Side-chain replacements in a minibinder against a DUF2934 protein

A surface that mixes aromatic and aliphatic side chains with charged ones poses a chemical problem: a binder has to cover the nonpolar parts without stranding nearby charges away from water or a partner. The target here, a DUF2934 domain-containing protein from Nostocales, presented such a surface to an 88-residue minibinder. All complexes were modelled, so both structures and binding outcomes are predictions rather than measurements.

Target sequence: MMPYDIVMCPGENCPIKQECYRFTAEILGRQDFFGTAPYSLTTNFCDYFISNRPDENQIRLKAYQIWQQAGYPDGKSVEHWLQAEKELM

Starting binder: SLSREEAAKKIVKKLNELTAENVAEAKKNGLSKETMRKYAEELADRIRDAVDETLADEDSEIARSVRRLFDEMLPFLLMVFLANLLLN

The predicted pose of the binder on its target:
């Protein structure tokens, strides 16, 4: 996904801007921006949010692989998730 | 204040303890479709409470980021929990 194909966001007063592609993506040329960040402070939600993190389903599949390769241990599921996320970033 | 990774690590030890406690309690009361569902729901609630308790004094932006992280991982945590119940 290239930034020039989407409207970017100035992020002002948005509490989730650091996880949003519209705020964090590198800008390589001319780029349209929202005039103000569209995050709703009343609903604590943004209809235009695009995650800059790996896809959740990809993390889940990778975490299952790590857990499986470790022999299905109990007690390490959070670590397996975090390792999967790190490997996909 | 804590980074996202440091906050997650602080929670990890507590979640591993909660998971082990819930497995032991579930096995003590016998396994059925209803009891497994009950203990999975209780584990989910306890995980959410542990996250909120750990993040009570943290900056709101970091706290929201970490809560979202654990919300995303929760189905995986519950799947591992249920798998461990079925192993013994």

In the starting model, the binder's third helix lay against target residues including Tyr64, Trp67, Val78 and Trp81, and its first helix also reached the target's Val78. Each design below was made from the reference, meaning the best binder up to that point, and compared with it. Replacements always refer to the binder.

1. V12M lengthened a first-helix valine that rested on the target's Val78. Upon this replacement, the complex was predicted to form more readily. Met12 kept the contact, while the binder's Glu5, Lys9 and Leu69 gained contacts with the target's Leu82, Glu79 and Trp81, respectively, and its Asn16 and Leu77 lost packing. The longer, flexible side chain may have let the helices settle differently. This design became the reference.

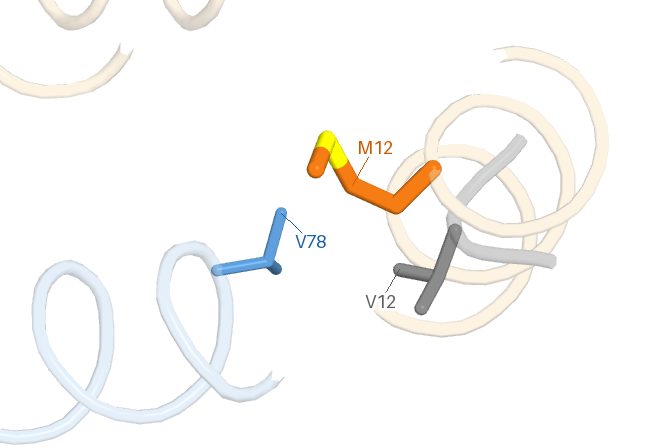
V12M beside the target's Val78, with the old binder laid onto the new pose, the old side chain gray, the new one orange and the target blue. Dashes in these pictures mark polar contacts in a single prediction; the description keeps to bonds found in a majority of the models.

2. V23K changed a first-helix valine with no lasting target contact. E72D shortened a third-helix glutamate that formed a salt bridge with the target's Arg53, touched its Glu56 and Trp81, and lay near its Glu85. If both were applied, binding was expected to go up. Lys23 formed a salt bridge with the target's Asp74. Asp72 stayed against Glu56 and Trp81, lacked the Arg53 bridge in this model, and was no longer near Glu85. The new ion pair or reduced repulsion could explain the gain, and both replacements were carried forward.

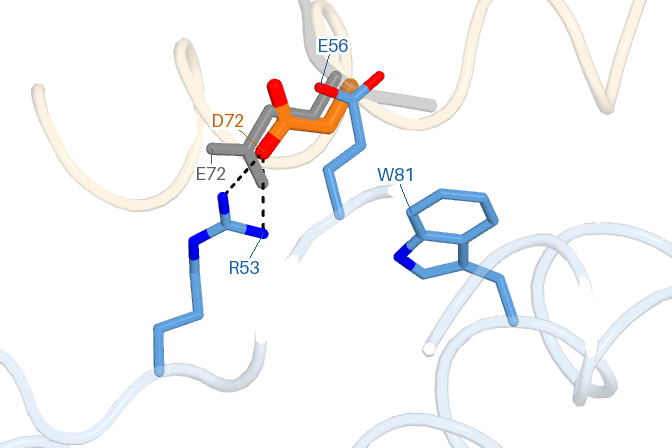
E72D near the target's Arg53, Glu56 and Trp81, with the old binder laid onto the new pose.

3. K23Y replaced the lysine paired with the target's Asp74, and L77Q replaced a third-helix leucine lying on the target's Ser77 and Val78. Computationally, this binder bound very unfavorably compared with the reference. No reliable arrangement of the complex emerged, so new contacts could not be read. Losing a salt bridge and setting a polar amide against valine were both plausible costs. The reference was kept.

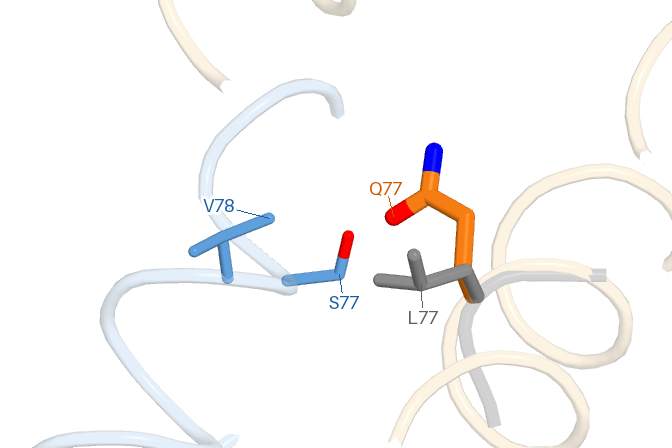
L77Q near the target's Ser77 and Val78, with the variant laid onto the earlier pose.

4. A8Y enlarged a first-helix alanine that grazed the target's Leu82. N84H replaced a third-helix asparagine hydrogen-bonded to the target's Asp74 and Pro73 backbone. Upon these replacements, the modelled complex formed about as readily. Tyr8 hydrogen-bonded to the target's Glu19, and His84 touched the target's Trp67 and Asp74 while bonding to its backbone at Tyr72 and Pro73. However, the binder's Arg4 and Asn16 lost their links to the target's Glu85 and Gly75, respectively, perhaps cancelling the gains. Neither replacement was retained.

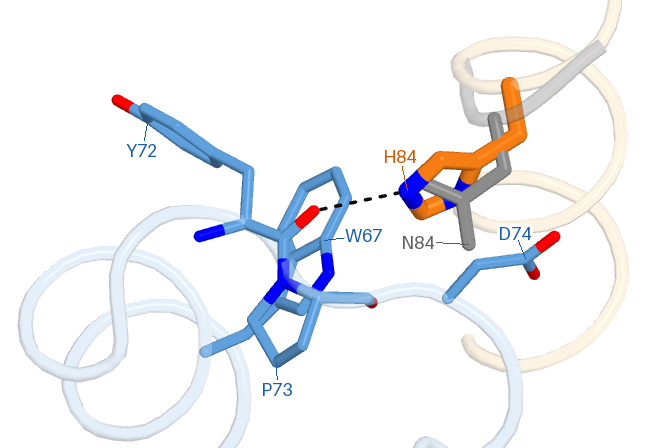
N84H among the target's Trp67, Tyr72, Pro73 and Asp74.

5. D59I replaced a loop aspartate resting on the target's Phe45, and N84I replaced the asparagine bonded to the target's Pro73 and Asp74. With both applied, predicted binding went down sharply. The binder could not be placed with any certainty. An isoleucine side chain cannot form hydrogen bonds, which may have mattered at position 84, although the loop replacement could also have been responsible. The pair was dropped.

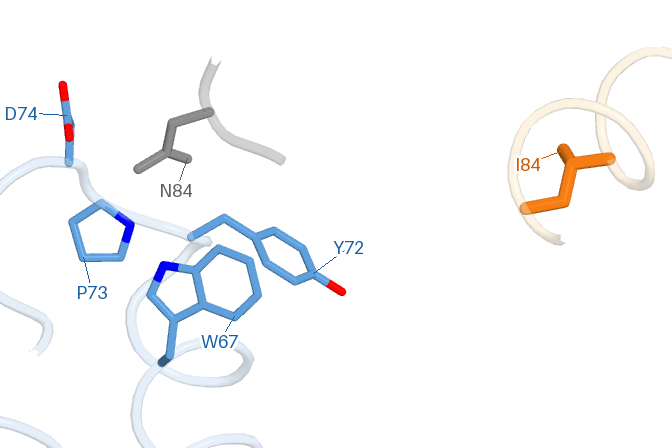
N84I near the target's Trp67, Tyr72, Pro73 and Asp74, with the variant laid onto the earlier pose.

6. L77F put an aromatic ring where leucine met the target's Ser77 and Val78, and N84E put an acid where asparagine met its Pro73 and Asp74. Computationally, this binder compared very poorly with the reference, which stayed in place. The model gave no dependable binding geometry. Phenylalanine may have been too bulky, or glutamate may have been repelled by Asp74.

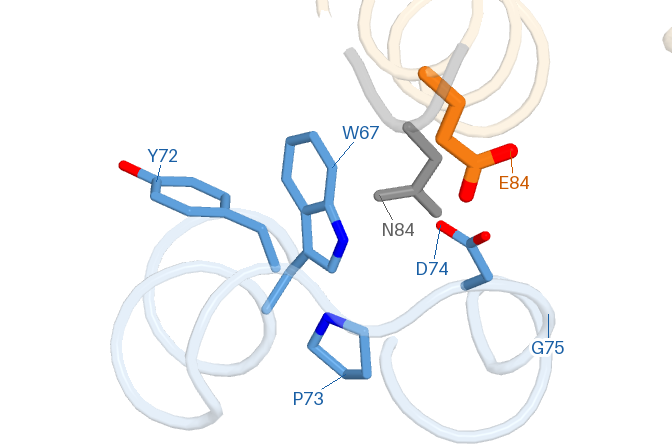
N84E beside the target's Trp67 and its loop from Tyr72 to Gly75.

7. A8I enlarged the alanine at the edge of the target's Leu82, and L77I moved the branch point of the side chain on the target's Ser77 and Val78. Upon these replacements, the complex was predicted to form more readily. Both isoleucines only brushed those same partners. The binder's Leu15 and Glu61 gained packing on the target's Val78 and Phe49, respectively, while its Arg4 and Asn16 lost the target's Glu85 and Gly75. The direct contacts did not explain the gain, which may have come from a subtle change in helix packing. This design became the reference.

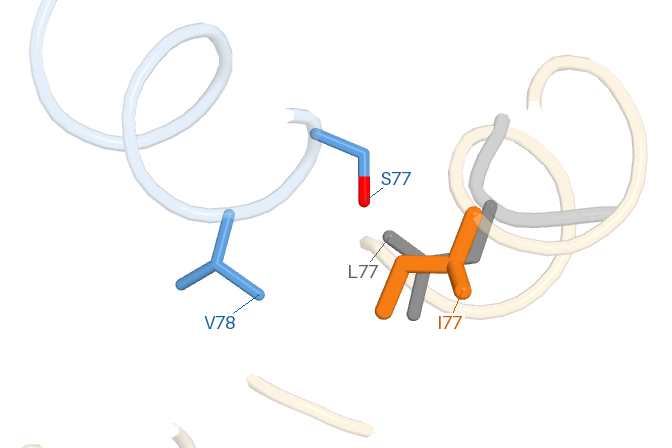
L77I beside the target's Ser77 and Val78.

8. R4Y replaced a first-helix arginine that formed a salt bridge with the target's Glu19 but also lay near its Arg53. D59N neutralized the loop aspartate on the target's Phe45. If both were applied, binding was expected to go down. Tyr4 hydrogen-bonded to Arg53, Asn59 had no persistent contact, and the binder's Ile62 reached the target's Ile16. The new contacts apparently did not make up for those lost with Glu19 and Phe45, and the reference stood.

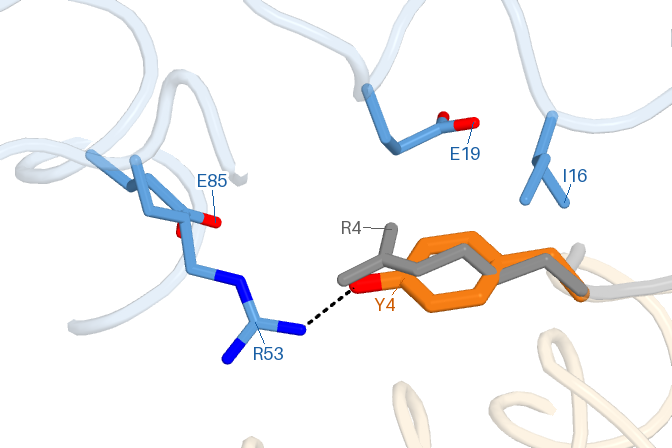
R4Y among the target's Ile16, Glu19, Arg53 and Glu85.

9. M12A trimmed the methionine spanning the target's Val78 and Glu79. D72L replaced an aspartate that, in the current reference, formed a salt bridge with the target's Arg53 and touched its Glu56 and Trp81. Computationally, this binder bound far less favorably than the reference. Ala12 retained only Val78 and Leu72 only Glu56. The binder's Asn16 regained the target's Gly75, but its Arg4 and Asp59 lost their partners. Reduced packing and lost ion pairs were both likely penalties, and the design was set aside.

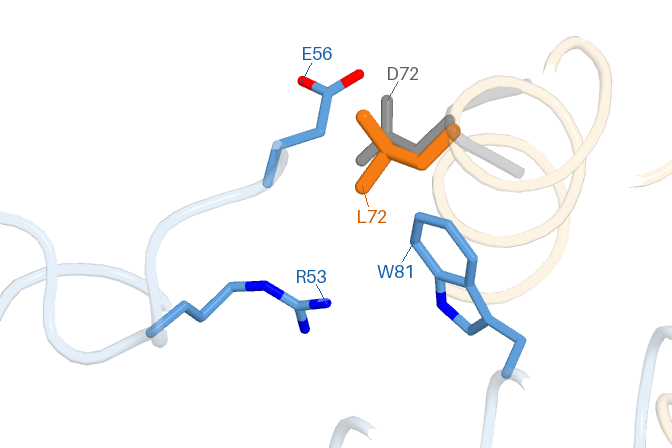
D72L near the target's Arg53, Glu56 and Trp81, with the old binder laid onto the new pose.

10. M12A again shortened the methionine on the target's Val78 and Glu79, now with V80I, which enlarged a third-helix valine on the target's Trp67 and Ser77. Upon these replacements, the modelled complex formed less readily. Ile80 kept the same partners, whereas Ala12 again lost Glu79. This suggested a benefit from length at position 12, though crowding by Ile80 could not be excluded. Neither was kept.

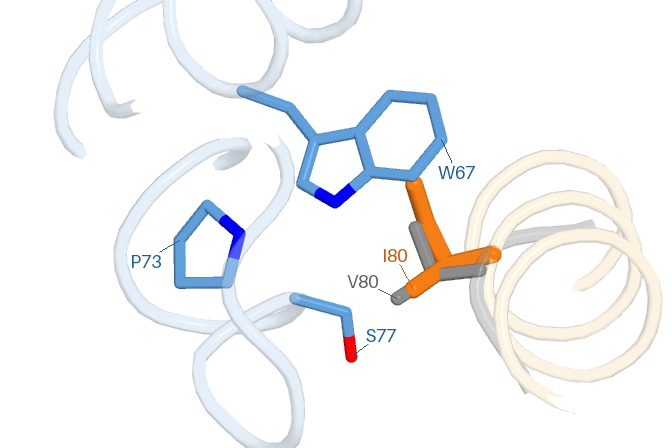
V80I beside the target's Trp67, Pro73 and Ser77.

11. L69P replaced a third-helix leucine lying against the target's Leu82. When it was applied, predicted binding fell steeply. Pro69 only skimmed the target's Arg53 and Trp81. The binder's Ile77 gained packing on the target's Val78, but its Arg4 and Asp59 lost the target's Glu19 and Phe45. Proline lacks the backbone amide hydrogen that helices use, so it probably distorted the helix besides giving up Leu82. The leucine stayed.

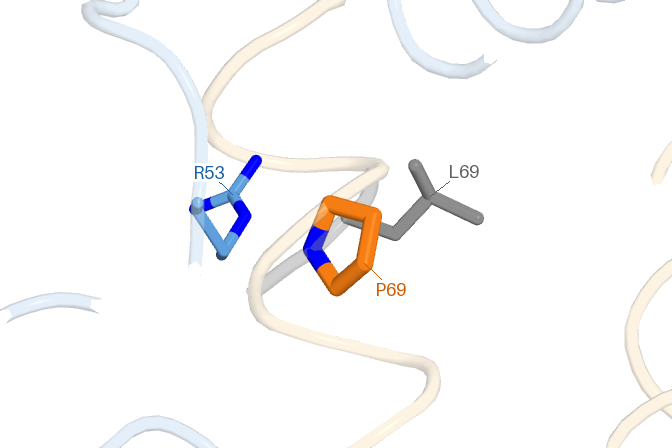
L69P near the target's Arg53, with the old binder laid onto the new pose.

12. D72K reversed the charge paired with the target's Arg53, and M73K replaced a third-helix methionine nestled on the target's Val78 and Trp81. Computationally, the binder carrying both bound very unfavorably compared with the reference. No trustworthy placement was found. Lys72 may have repelled Arg53, and Lys73 would have brought a charge onto a nonpolar patch, but their effects could not be separated. Both were discarded.

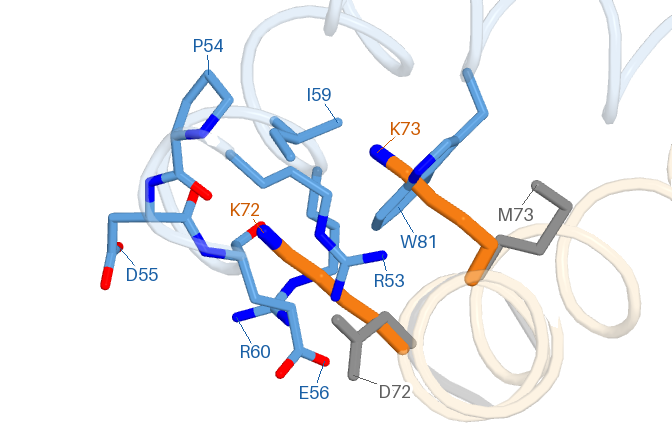
D72K and M73K near target residues including Arg53, Glu56 and Trp81, with the variant laid onto the earlier pose.

13. L69W put a large indole ring in place of the leucine on the target's Leu82. Upon this replacement, the complex was predicted to form much less readily. Trp69 touched the target's Arg53 and Leu82, but the binder shifted and its Met12 lost the target's Glu79. Together with the proline result, this suggested a site suited to a medium-sized, helix-compatible side chain. The reference was unchanged.

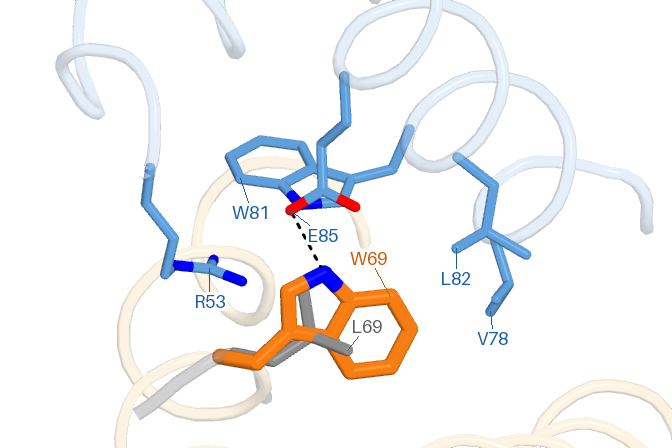
L69W among the target's Arg53, Val78, Trp81, Leu82 and Glu85.

14. E61V replaced a glutamate at the start of the third helix that lay against the target's Tyr39, Phe45 and Phe49. It also hydrogen-bonded to the target's Cys46 backbone and, through its own backbone, to that of the target's Asn44. If E61V was applied, binding was expected to go down. Val61 touched only the target's Ile16, presumably lacking the reach and polar tip to engage that loop. The glutamate was retained.

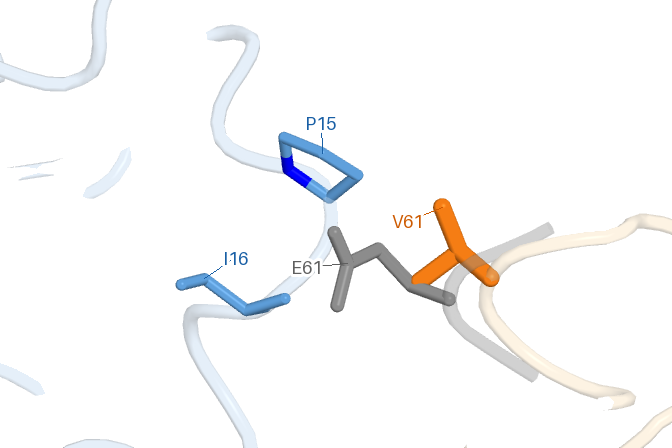
E61V near the target's Pro15 and Ile16, with the old binder laid onto the new pose.

15. E61Y replaced the same loop-binding glutamate, and R68D reversed the charge of a third-helix arginine near the target's Arg53. Computationally, this binder bound unfavorably compared with the reference. Tyr61 touched the target's Ile16 and Phe49 and kept the Asn44 backbone bond, but lost the target's Tyr39, Phe45 and Cys46. Asp68 found no stable partner, and the binder's Asp59 left Phe45. A looser hold on the loop may have outweighed any relief of repulsion. Neither replacement was adopted.

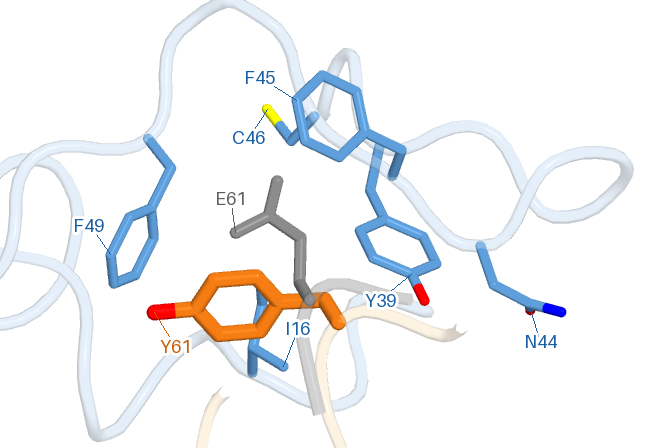
E61Y among the target's Ile16, Tyr39, Asn44, Phe45, Cys46 and Phe49.

16. R4M and R68E replaced two arginines near the target's Arg53, of which Arg4 also paired with the target's Glu19. Upon these replacements, the modelled complex formed far less readily. Neither new side chain held a contact, and the binder's Leu15, Asp59 and Glu61 lost the target's Val78, Phe45 and Tyr39, respectively. Losing the Glu19 salt bridge was a plausible cause, though Glu68 may have contributed. The reference was kept.

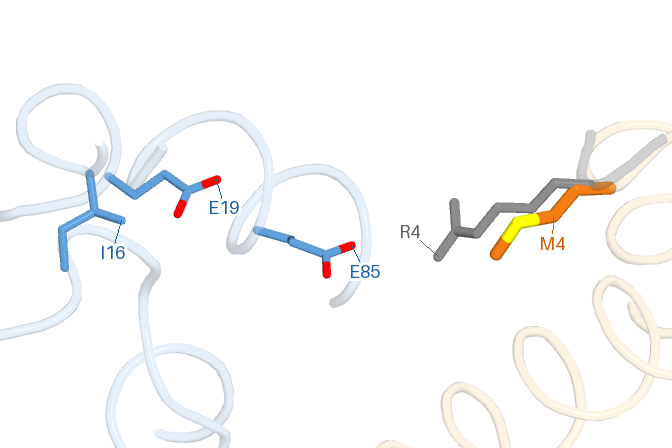
R4M near the target's Ile16, Glu19 and Glu85.

The best binder overall was design 7, which carried A8I, V12M, V23K, E72D and L77I. It was predicted to bind far better than the starting binder, and its interface was modelled with confidence.

Final binder: SLSREEAIKKIMKKLNELTAENKAEAKKNGLSKETMRKYAEELADRIRDAVDETLADEDSEIARSVRRLFDDMLPFILMVFLANLLLN

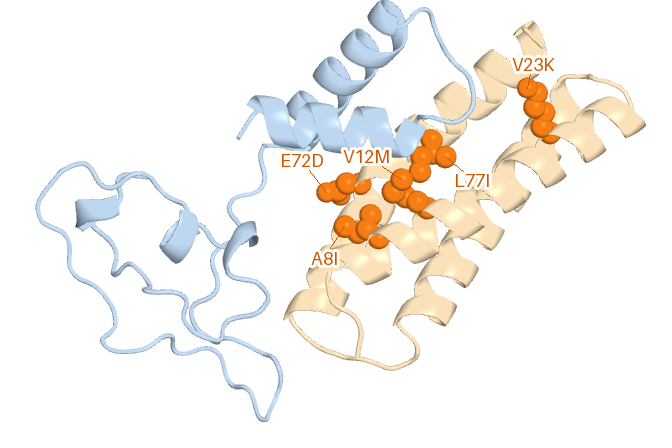
The whole final complex, with the target pale blue, the binder pale orange and the side chains that differ from the start as orange spheres.

Against this target, the predictions favored a nonpolar core with charged and polar partners around it. The binder's Met73, Phe76, Met79, Val80 and Ala83 covered the helical face bearing the target's Tyr64, Trp67, Val78 and Trp81, although positions 76, 79 and 83 were never varied. Single replacements gave the clearest preferences in the binder: a long, flexible methionine at 12, leucine rather than proline or tryptophan at 69, and glutamate rather than valine at 61, facing the target's aromatic loop.

Paired replacements gave more tentative guidance. The favored binder set Arg4 against the target's Glu19, Lys23 against its Asp74 and Asp72 against its Arg53, with aliphatic side chains at binder positions 8 and 77 and a hydrogen-bond donor such as asparagine or histidine at 84. The predictions disfavored designs that replaced those charged residues with neutral or opposite ones, changed the binder's Asp59, put a charge at 73, or placed a polar or aromatic side chain at 77.